A minibinder for a DUF2267 domain-containing protein

The binder covers a largely helical, methionine-rich surface of a DUF2267 domain-containing protein from Hyphomicrobiales, where greasy side chains lie among glycines and a few polar groups. The binder has 77 residues and meets this surface mainly through its first two helices.

Target sequence: MDNVIARVATAANLSPEVARKTVALIADFIQREASEEAVKDLWEKAPELHAIVASGDRTGGEGMGFGLKGLMGIATGAMGGGGLMALGGELMGLGLSMDQIQTSGREVFAYAREVAGDQIIGEIAASIPGISQFI

Starting binder: SFADFLLDNLLKAIETTDRDDPGFSDFVKMYLKVLESYDGYSPKEKREYAKTLLEHAKKKGASEELIKKIEDFLAAN

Structure prediction before any mutation:
């Protein structure tokens, strides 16, 4: 938890609170968009990321954008690019620049690769359109 | 780049969304926000992308207010 959040905060120049929300949004996005099998495998290897998602307020949190993320992103076709678009909108809503979003995504996936291995990250990349730019 | 990915998908969303859908204006505004927030686009690229947005918004019959937002962006860049 602190390891991945601290890494994102440092790499993307974010406050610890914003970095925690950023990691939560990215991890929740992976859980929603990647194949059920890849997600299950990831959570077995990355319990810290799983804890961040599991502790999230599924009813939208106090004044946070979780309850509003559907408003920012609408899927635009069968290819499913809408999920990553929605994540981008949510992160911009937190105040992240494009560079901060890219850095944050890369750091989360670097952490996930370190703890879960190349094969699981490859399975995730195959299941989410557009995600390879972060991996 | 992630910005390229967002712009491509936002144009698709704009093309397939009814102009009366509450999300339509959000897609247009998000497109402009990507252009404003990404230092990797040159001023020329930002203008070309905004012109593309304007063409699509006009074709869809976007509101005068929304069209003016895009035109103001072009005038400033």
């Amino acid at each position: 938890m602190d390891n991945v959040i601290a890494r994102v905060a440092t790499a993307a120049n974010l406050s610890p609170e914003v970095a925690r929300k950023t990691v939560a949004l990215i991890a929740d996005f992976i859980q929603r968009e990647a194949s059920e099998e890849a997600v299950k495998d990831l959570w077995e290897k990355a319990p810290e990321l799983h804890a961040i998602v599991a502790s999230g307020d599924r009813t939208g949190g106090e004044g946070m954008g979780f309850g509003l993320k559907g408003l920012m992103g609408i899927a635009t076709g069968a290819m499913g690019g809408g999920g990553l678009m929605a994540l981008g909108g949510e992160l911009m809503g937190l105040g992240l620049s494009m560079d901060q979003i890219q850095t944050s995504g890369r750091e989360v996936f670097a952490y996930a690769r370190e703890v879960a291995g190349d094969q699981i990250i490859g399975e995730i990349a195959a299941s989410i359109p557009g995600i390879s730019q972060f991996i | 780049s992630f910005a390229d990915f967002l712009l491509d998908n936002l144009l698709k969303a704009i093309e397939t969304t009814d102009r009366d859908d509450p999300g339509f204006s959000d897609f247009v505004k998000m497109y402009l926000k990507v252009l404003e927030s990404y230092d990797g686009y040159s001023p020329k690229e930002k203008r070309e992308y905004a012109k593309t947005l304007l063409e699509h918004a006009k074709k869809k019959g976007a509101s005068e207010e929304l069209i003016k937002k895009i035109e103001d962006f072009l005038a400033a860049n």

Nothing here is measured: the structures are computed, and each change in binding reflects how a predictive model rates that variant's interface. Every mutant is made from the running best, initially the starting binder, and compared with it. All mutations are in the binder.

1. What does F2Q+A3Y do at the start of helix 1? F2 nestles among target L84, G88, I101, Q133 and F134, and A3 touches target M98. The mutant ranks far lower, and the model cannot place it reliably. Putting a polar amide in that greasy pocket is the likely cost, though the bulky tyrosine may contribute.

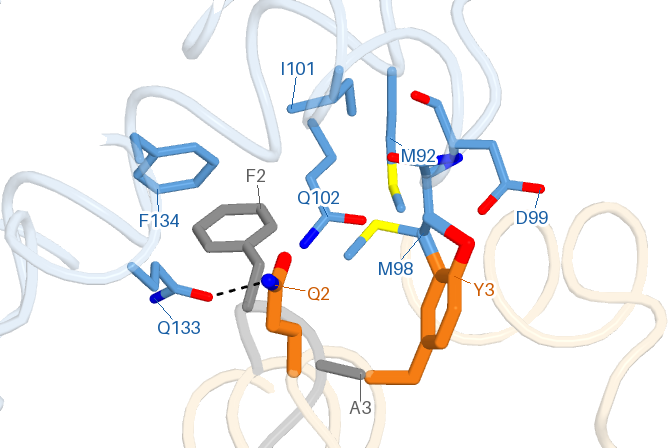
F2Q+A3Y near target M98, I101, Q133 and F134, with old side chains gray, new ones orange and target residues blue. Only one of the repeated predictions is pictured each time, with dashes for its possible hydrogen bonds; the description keeps to bonds found in a majority of the models.

2. How does F5Q+L6M fare? F5 lies across target G81, L84 and G130, while L6 meets target M85 and M98. It is predicted to bind worse. M6 keeps both contacts and adds target G88, but Q5 only grazes the surface, which points to the missing aromatic ring as the problem.

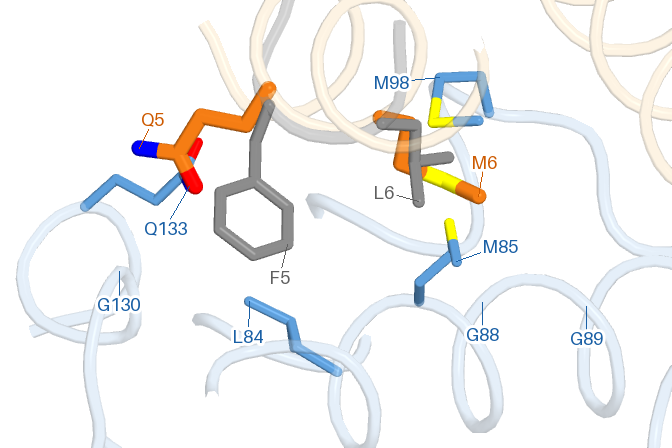
F5Q+L6M with target L84, M85, G88, M98 and G130.

3. What follows from L6T+A13N? L6 spans target M85 and M98, and A13 just brushes target M85. The modelled interaction gets weaker. T6 reaches only M85, and N13 makes glancing contact with target I74 and M85. Threonine is probably too short and polar to fill the leucine's place, although the two mutations are not separated.

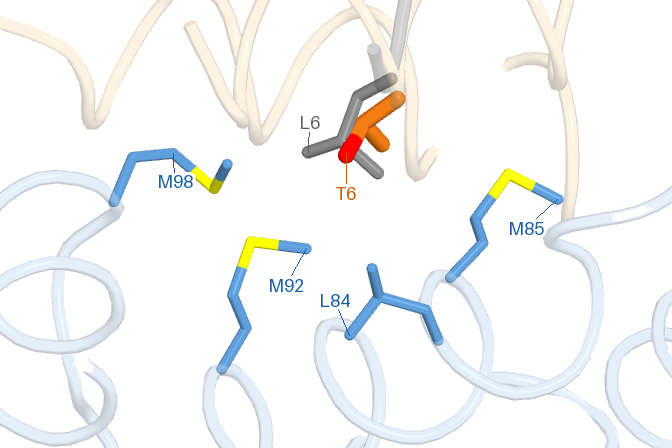
L6T beside target L84, M85, M92 and M98.

4. Where does F2W+L10V rank? F2 occupies the pocket by target L84, I101 and F134, and L10 leans on target M85. It ranks lower. W2 stays in the pocket and adds target L87 and Q102, but loses the packing and backbone hydrogen bond with target Q133; V10 still touches M85. The larger ring may fit less well, or the shorter valine may cover less.

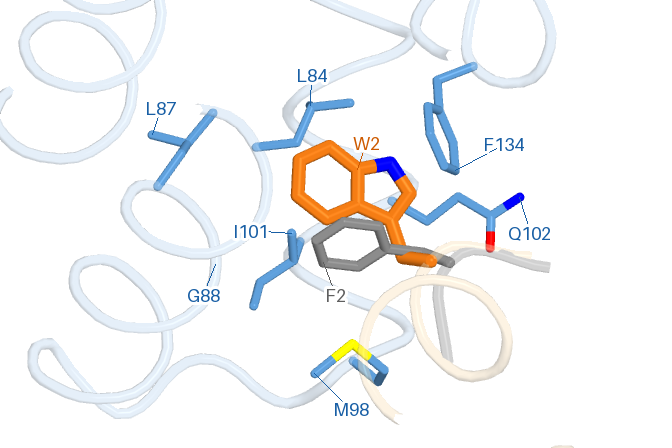
F2W among target L84, L87, I101, Q102 and F134.

5. Does L10I+K33H make a difference? L10 contacts target M85, while K33, in helix 2, hardly reaches target M92. The ranking stays about level. I10 keeps its contact, and H33 rests against target M64 and M92 and hydrogen bonds to the backbone of target L96. These added contacts bring no net gain, so the starting binder remains the running best.

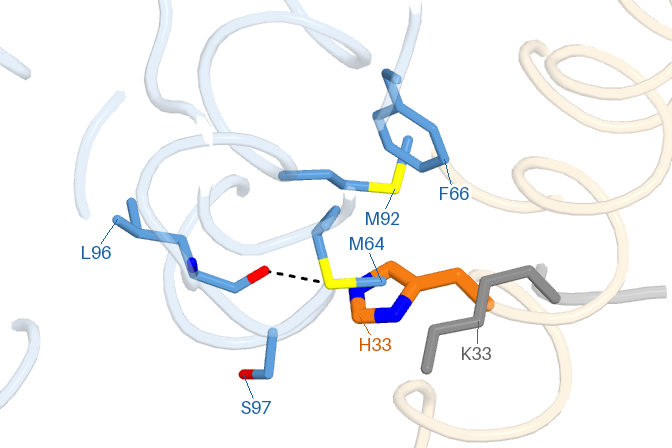
K33H near target M64, M92 and L96.

6. What comes of K12R+F27L? K12 has no lasting contact with the target, and F27 sits against target I74. Predicted binding is essentially unchanged. R12 reaches target M79 and L27 still meets I74, while binder F2 loses its backbone hydrogen bond to target Q133. A smaller hydrophobic residue seems adequate at position 27 in this setting.

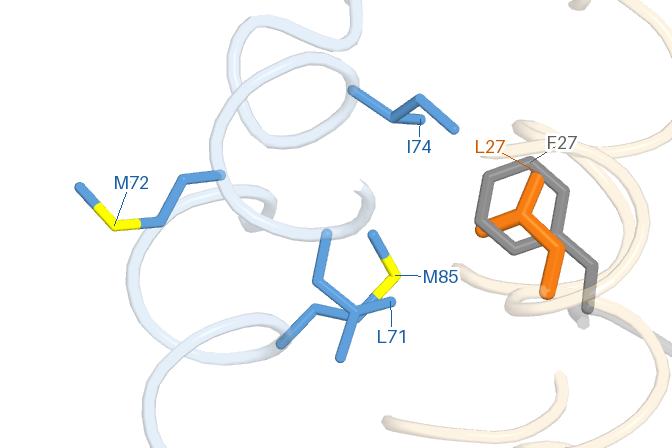
F27L beside target L71, I74 and M85.

7. How does A3K+L6M compare? Both old residues touch target M98, and L6 also touches target M85. This mutant is a better predicted binder and becomes the running best. K3 lies against M98, presumably through its hydrocarbon stem, and M6 settles on target M85 and G88. Flexible methionine may suit the shallow surface over a glycine, though either mutation could supply the gain. L6M also appears in mutant 2, strengthening the suspicion against F5Q there.

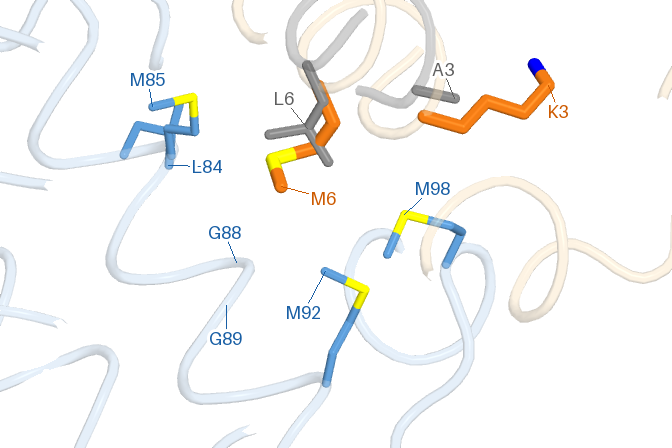
A3K+L6M with target M85, G88 and M98.

8. What happens with F5T+N9D? F5 now covers target G81, L84 and M85, and N9 skims target M85. The mutant ranks much worse, with no dependable bound arrangement. Losing the ring over this nonpolar patch would fit mutant 2, and a new negative charge next to a methionine may add to the cost.

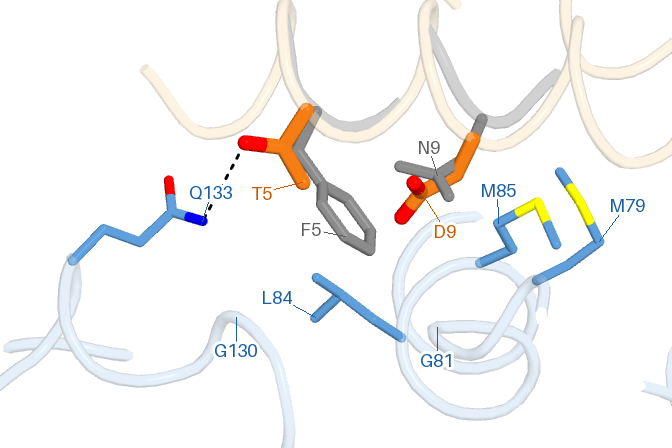
F5T+N9D near target G81, L84 and M85.

9. What is the effect of K33H+S37T? K33 now touches target M64 and M92, while S37 contacts target M98 and shares a backbone-to-backbone hydrogen bond with it. The mutant ranks about the same and is not kept. H33 bonds to the backbone of target L96, and T37 meets target S97 and bonds to the M98 backbone. Binder D39 gains a backbone hydrogen bond to target D99, but their negative charges come close, perhaps offsetting any benefit.

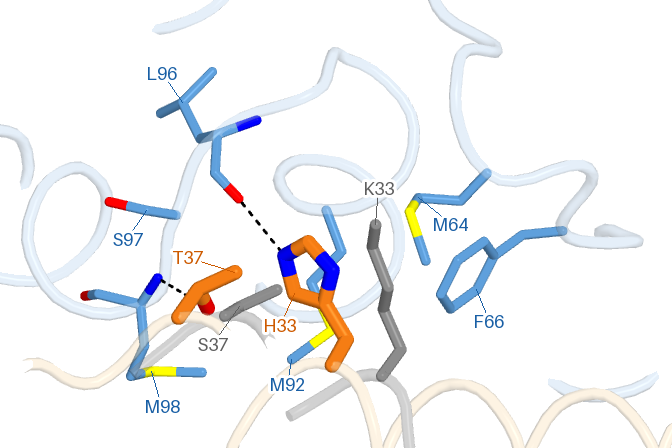
K33H+S37T along target M92, L96, S97 and M98.

10. How does K3A+K33H turn out? K3 rests on target M98, and K33 on target M64 and M92. The modelled interaction holds roughly steady. A3 almost loses M98, while H33 touches target F66 and M92 and again bonds to the target L96 backbone. Lysine at position 3 thus looks dispensable, unless the histidine makes up for it.

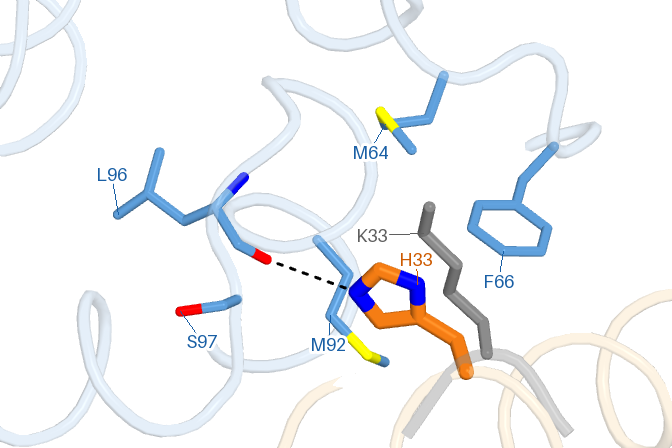
K33H beside target F66, M92 and L96.

11. What does M6S+M30V bring? M6 covers target M85 and G88, and M30 reaches target F66, L71 and M92. The result is a far poorer predicted binder, for which the model finds no trustworthy placement. Shortening both methionines probably strips hydrophobic packing from both helices at once; their separate shares are unknown.

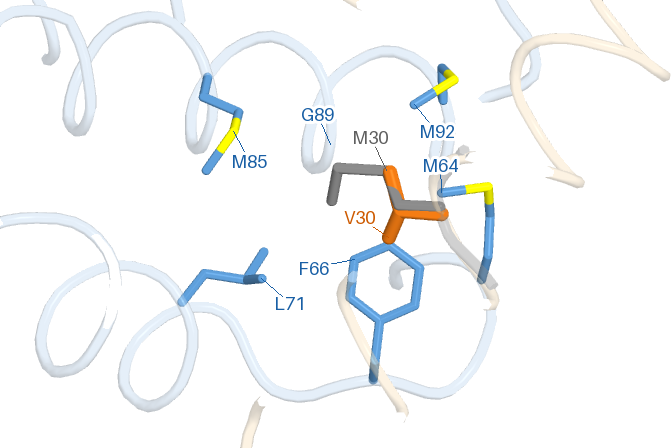
M30V, laid onto the earlier design's pose, near target F66, L71 and M92.

12. Where does F2E+F24L land? F2 is surrounded by target L84, G88, M98, I101, Q133 and F134, whereas F24 makes no regular target contact. It lands far lower in the ranking, and its position on the target is uncertain. Burying a charge in a nonpolar pocket is the likely reason, in line with mutant 1, though F24L could affect the binder's own fold.

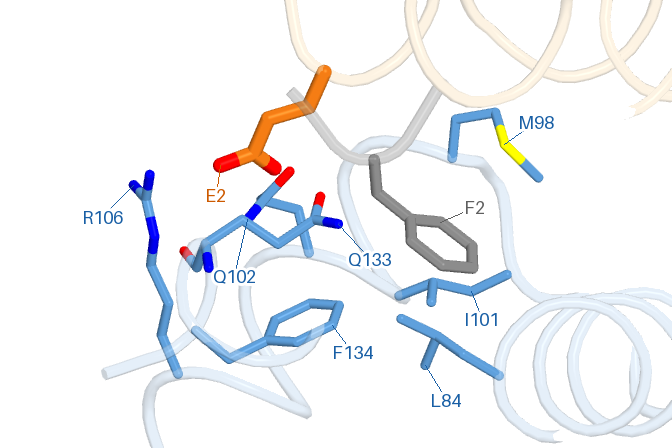
F2E, laid onto the earlier design's pose, among target L84, I101, Q133 and F134.

13. What about S37T+D39S, at the end of helix 2 and in the following loop? S37 touches and hydrogen bonds with target M98. D39 has no stable contact, although it sits near target D99 in some earlier models. The mutant is predicted to bind better and takes over as the running best. T37 adds contact with target S97 and a bond to the M98 backbone, while S39 bonds to D99 through both backbone and side chain. Since S37T brings no net gain in mutant 9, replacing an acid with a hydroxyl beside D99 plausibly matters most.

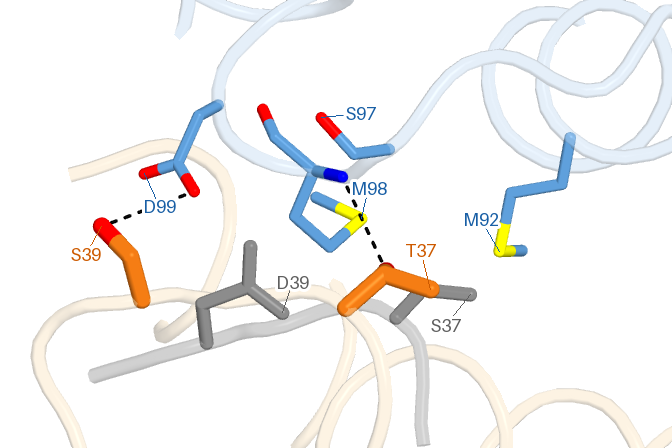
S37T+D39S with target S97, M98 and D99.

14. How does S1L+Y38H rank? The backbone of S1 hydrogen bonds to target Q133, and Y38 lies against target M98. It ranks far worse. Yet L1 keeps the backbone bond, and H38 still touches M98 and even bonds to target D99. The contacts do not explain the drop, and neither mutation can be singled out.

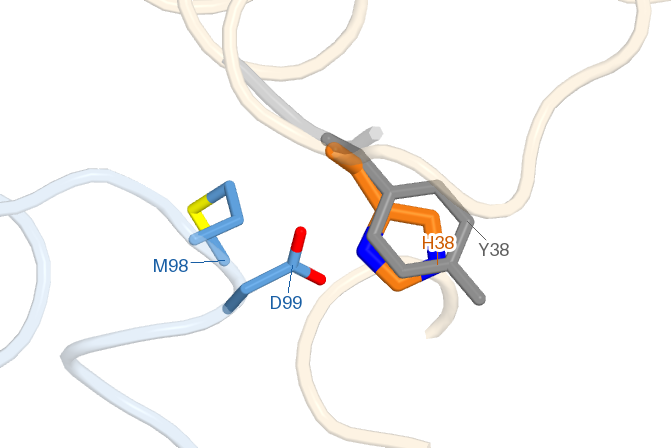
Y38H beside target M98 and D99.

15. Does F2L+L10I shift the prediction? F2 fills its pocket, with backbone bonds to target Q102 and Q133, and L10 touches target M85. There is little change, and the running best stands. L2 keeps those bonds and still meets target L84, M98, I101 and F134, while I10 stays on M85. The pocket appears to need a hydrophobic side chain of suitable size, which need not be aromatic.

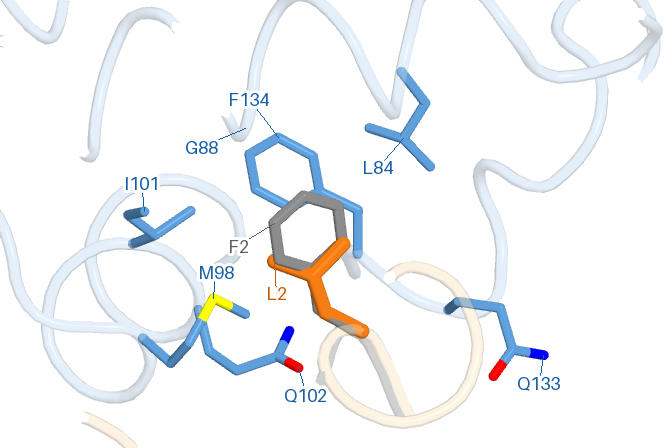
F2L among target L84, M98, I101 and F134.

16. What results from K29Y+K33H? K29 has no persistent target contact, and K33 touches target M64 and M92. The modelled interaction gets stronger, making this the running best. Y29 meets target F66, and H33 contacts M92 and bonds to the target L96 backbone. As K33H gives no net gain in mutants 5, 9 and 10, the new aromatic pairing is the likelier source, though the mutations may work together.

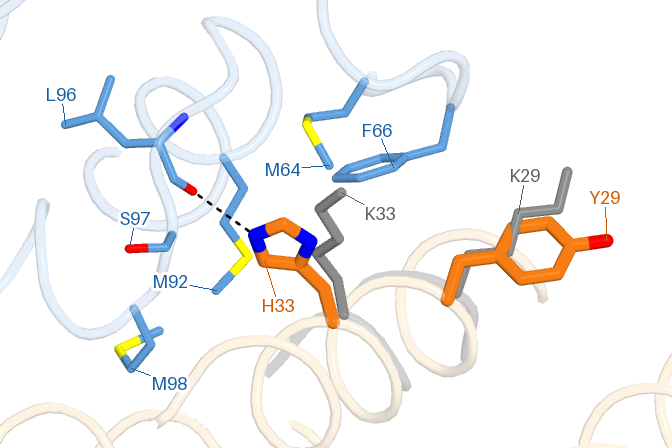
K29Y+K33H with target F66, M92 and L96.

17. How does L10F+F27L perform? L10 touches target M85, and F27 now contacts both target L71 and I74. It is predicted to bind much worse. F10 adds target M92, but L27 loses L71, binder F2 loses target G88 and binder F5 loses M85. With F27L tolerated in mutant 6, the bulky F10 may be nudging helix 1 out of place, although F27 could matter more in this design.

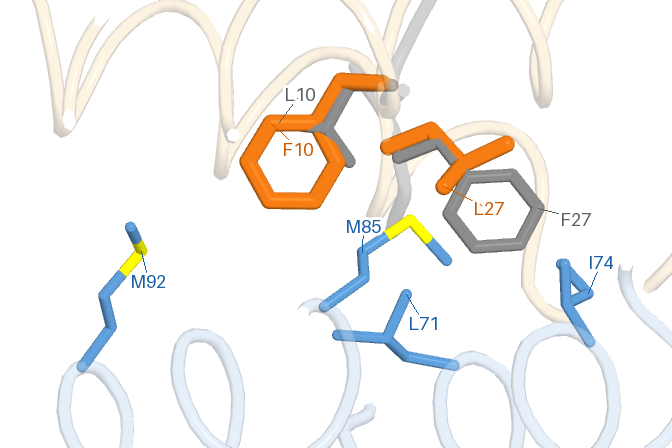
L10F+F27L near target L71, I74, M85 and M92.

18. What does K3I+T17S change? K3 lies on target M98, while T17, in a loop, has no consistent target contact. The mutant ranks lower. I3 still touches M98 and S17 stays clear, but binder F2 loses target G88, and binder F5 trades target M85 and Q133 for G130. Branched isoleucine may shift the start of helix 1, though an indirect effect of T17S is possible.

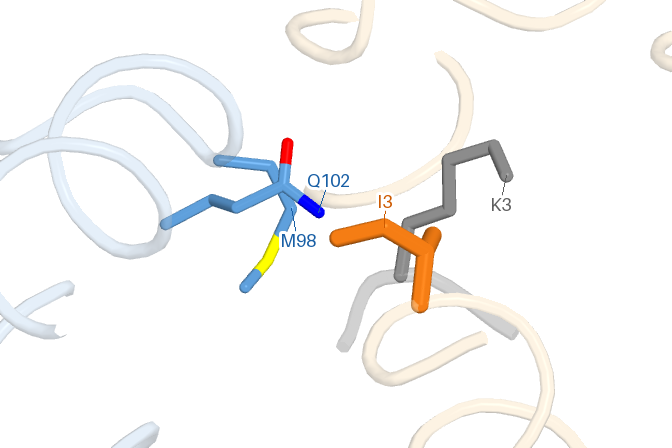
K3I beside target M98 and Q102.

19. What is the outcome of H33K+T37A? H33 and T37 touch target M92 and S97 and hydrogen bond to the backbones of target L96 and M98, respectively. The mutant is a much poorer predicted binder. K33 touches only target M64, and A37 contacts M98 but can bond only through its own backbone. Binder S39 also loses its backbone bond to target D99. Removing both side-chain bonds together probably loosens this end of helix 2.

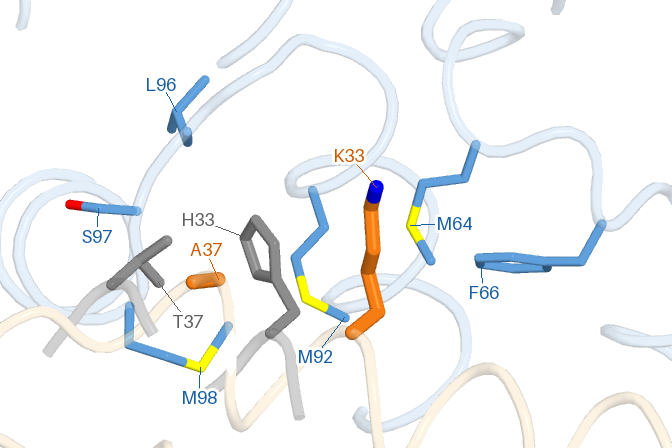
H33K+T37A along target M64, M92, L96, S97 and M98.

The best design overall is mutant 16, which carries A3K+L6M+K29Y+K33H+S37T+D39S. It ranks far higher than the starting binder, and its interface is predicted with confidence.

Final binder: SFKDFMLDNLLKAIETTDRDDPGFSDFVYMYLHVLETYSGYSPKEKREYAKTLLEHAKKKGASEELIKKIEDFLAAN

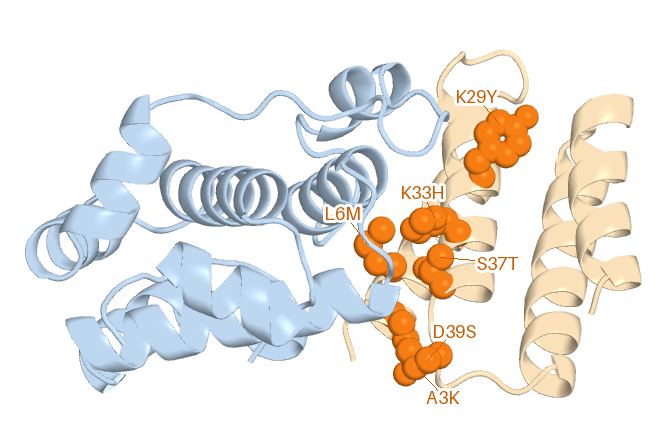
The whole final complex, with the target pale blue, the binder pale orange and side chains that differ from the start as orange spheres.

What does this target want from a binder? The predictions favor a hydrophobic core with hydrogen bonds along one edge, though paired mutations leave individual roles inferred. On binder helix 1, they favor phenylalanine or leucine at position 2, in the pocket of target L84, I101 and F134, and phenylalanine at 5, over target G81 and L84. Methionine at 6 and leucine or isoleucine at 10 cover target M85, while lysine or alanine suits position 3.

On binder helix 2, they favor a hydrophobic residue at 27 against target I74, tyrosine at 29 against target F66, and methionine at 30 reaching target L71 and M92. Histidine at 33, threonine at 37 and serine at 39 supply hydrogen bonds to the target's L96 and M98 backbone and to its D99. Binder S1 and Y38 are best retained, since changing them together ranks far lower.

The predictions argue against polar or charged side chains at binder positions 2 and 5, short ones at 6 and 30, and an acid facing target D99. Extra bulk at 2 or 10 and isoleucine at 3 are also suspect, and added contacts alone do not assure a better predicted binder.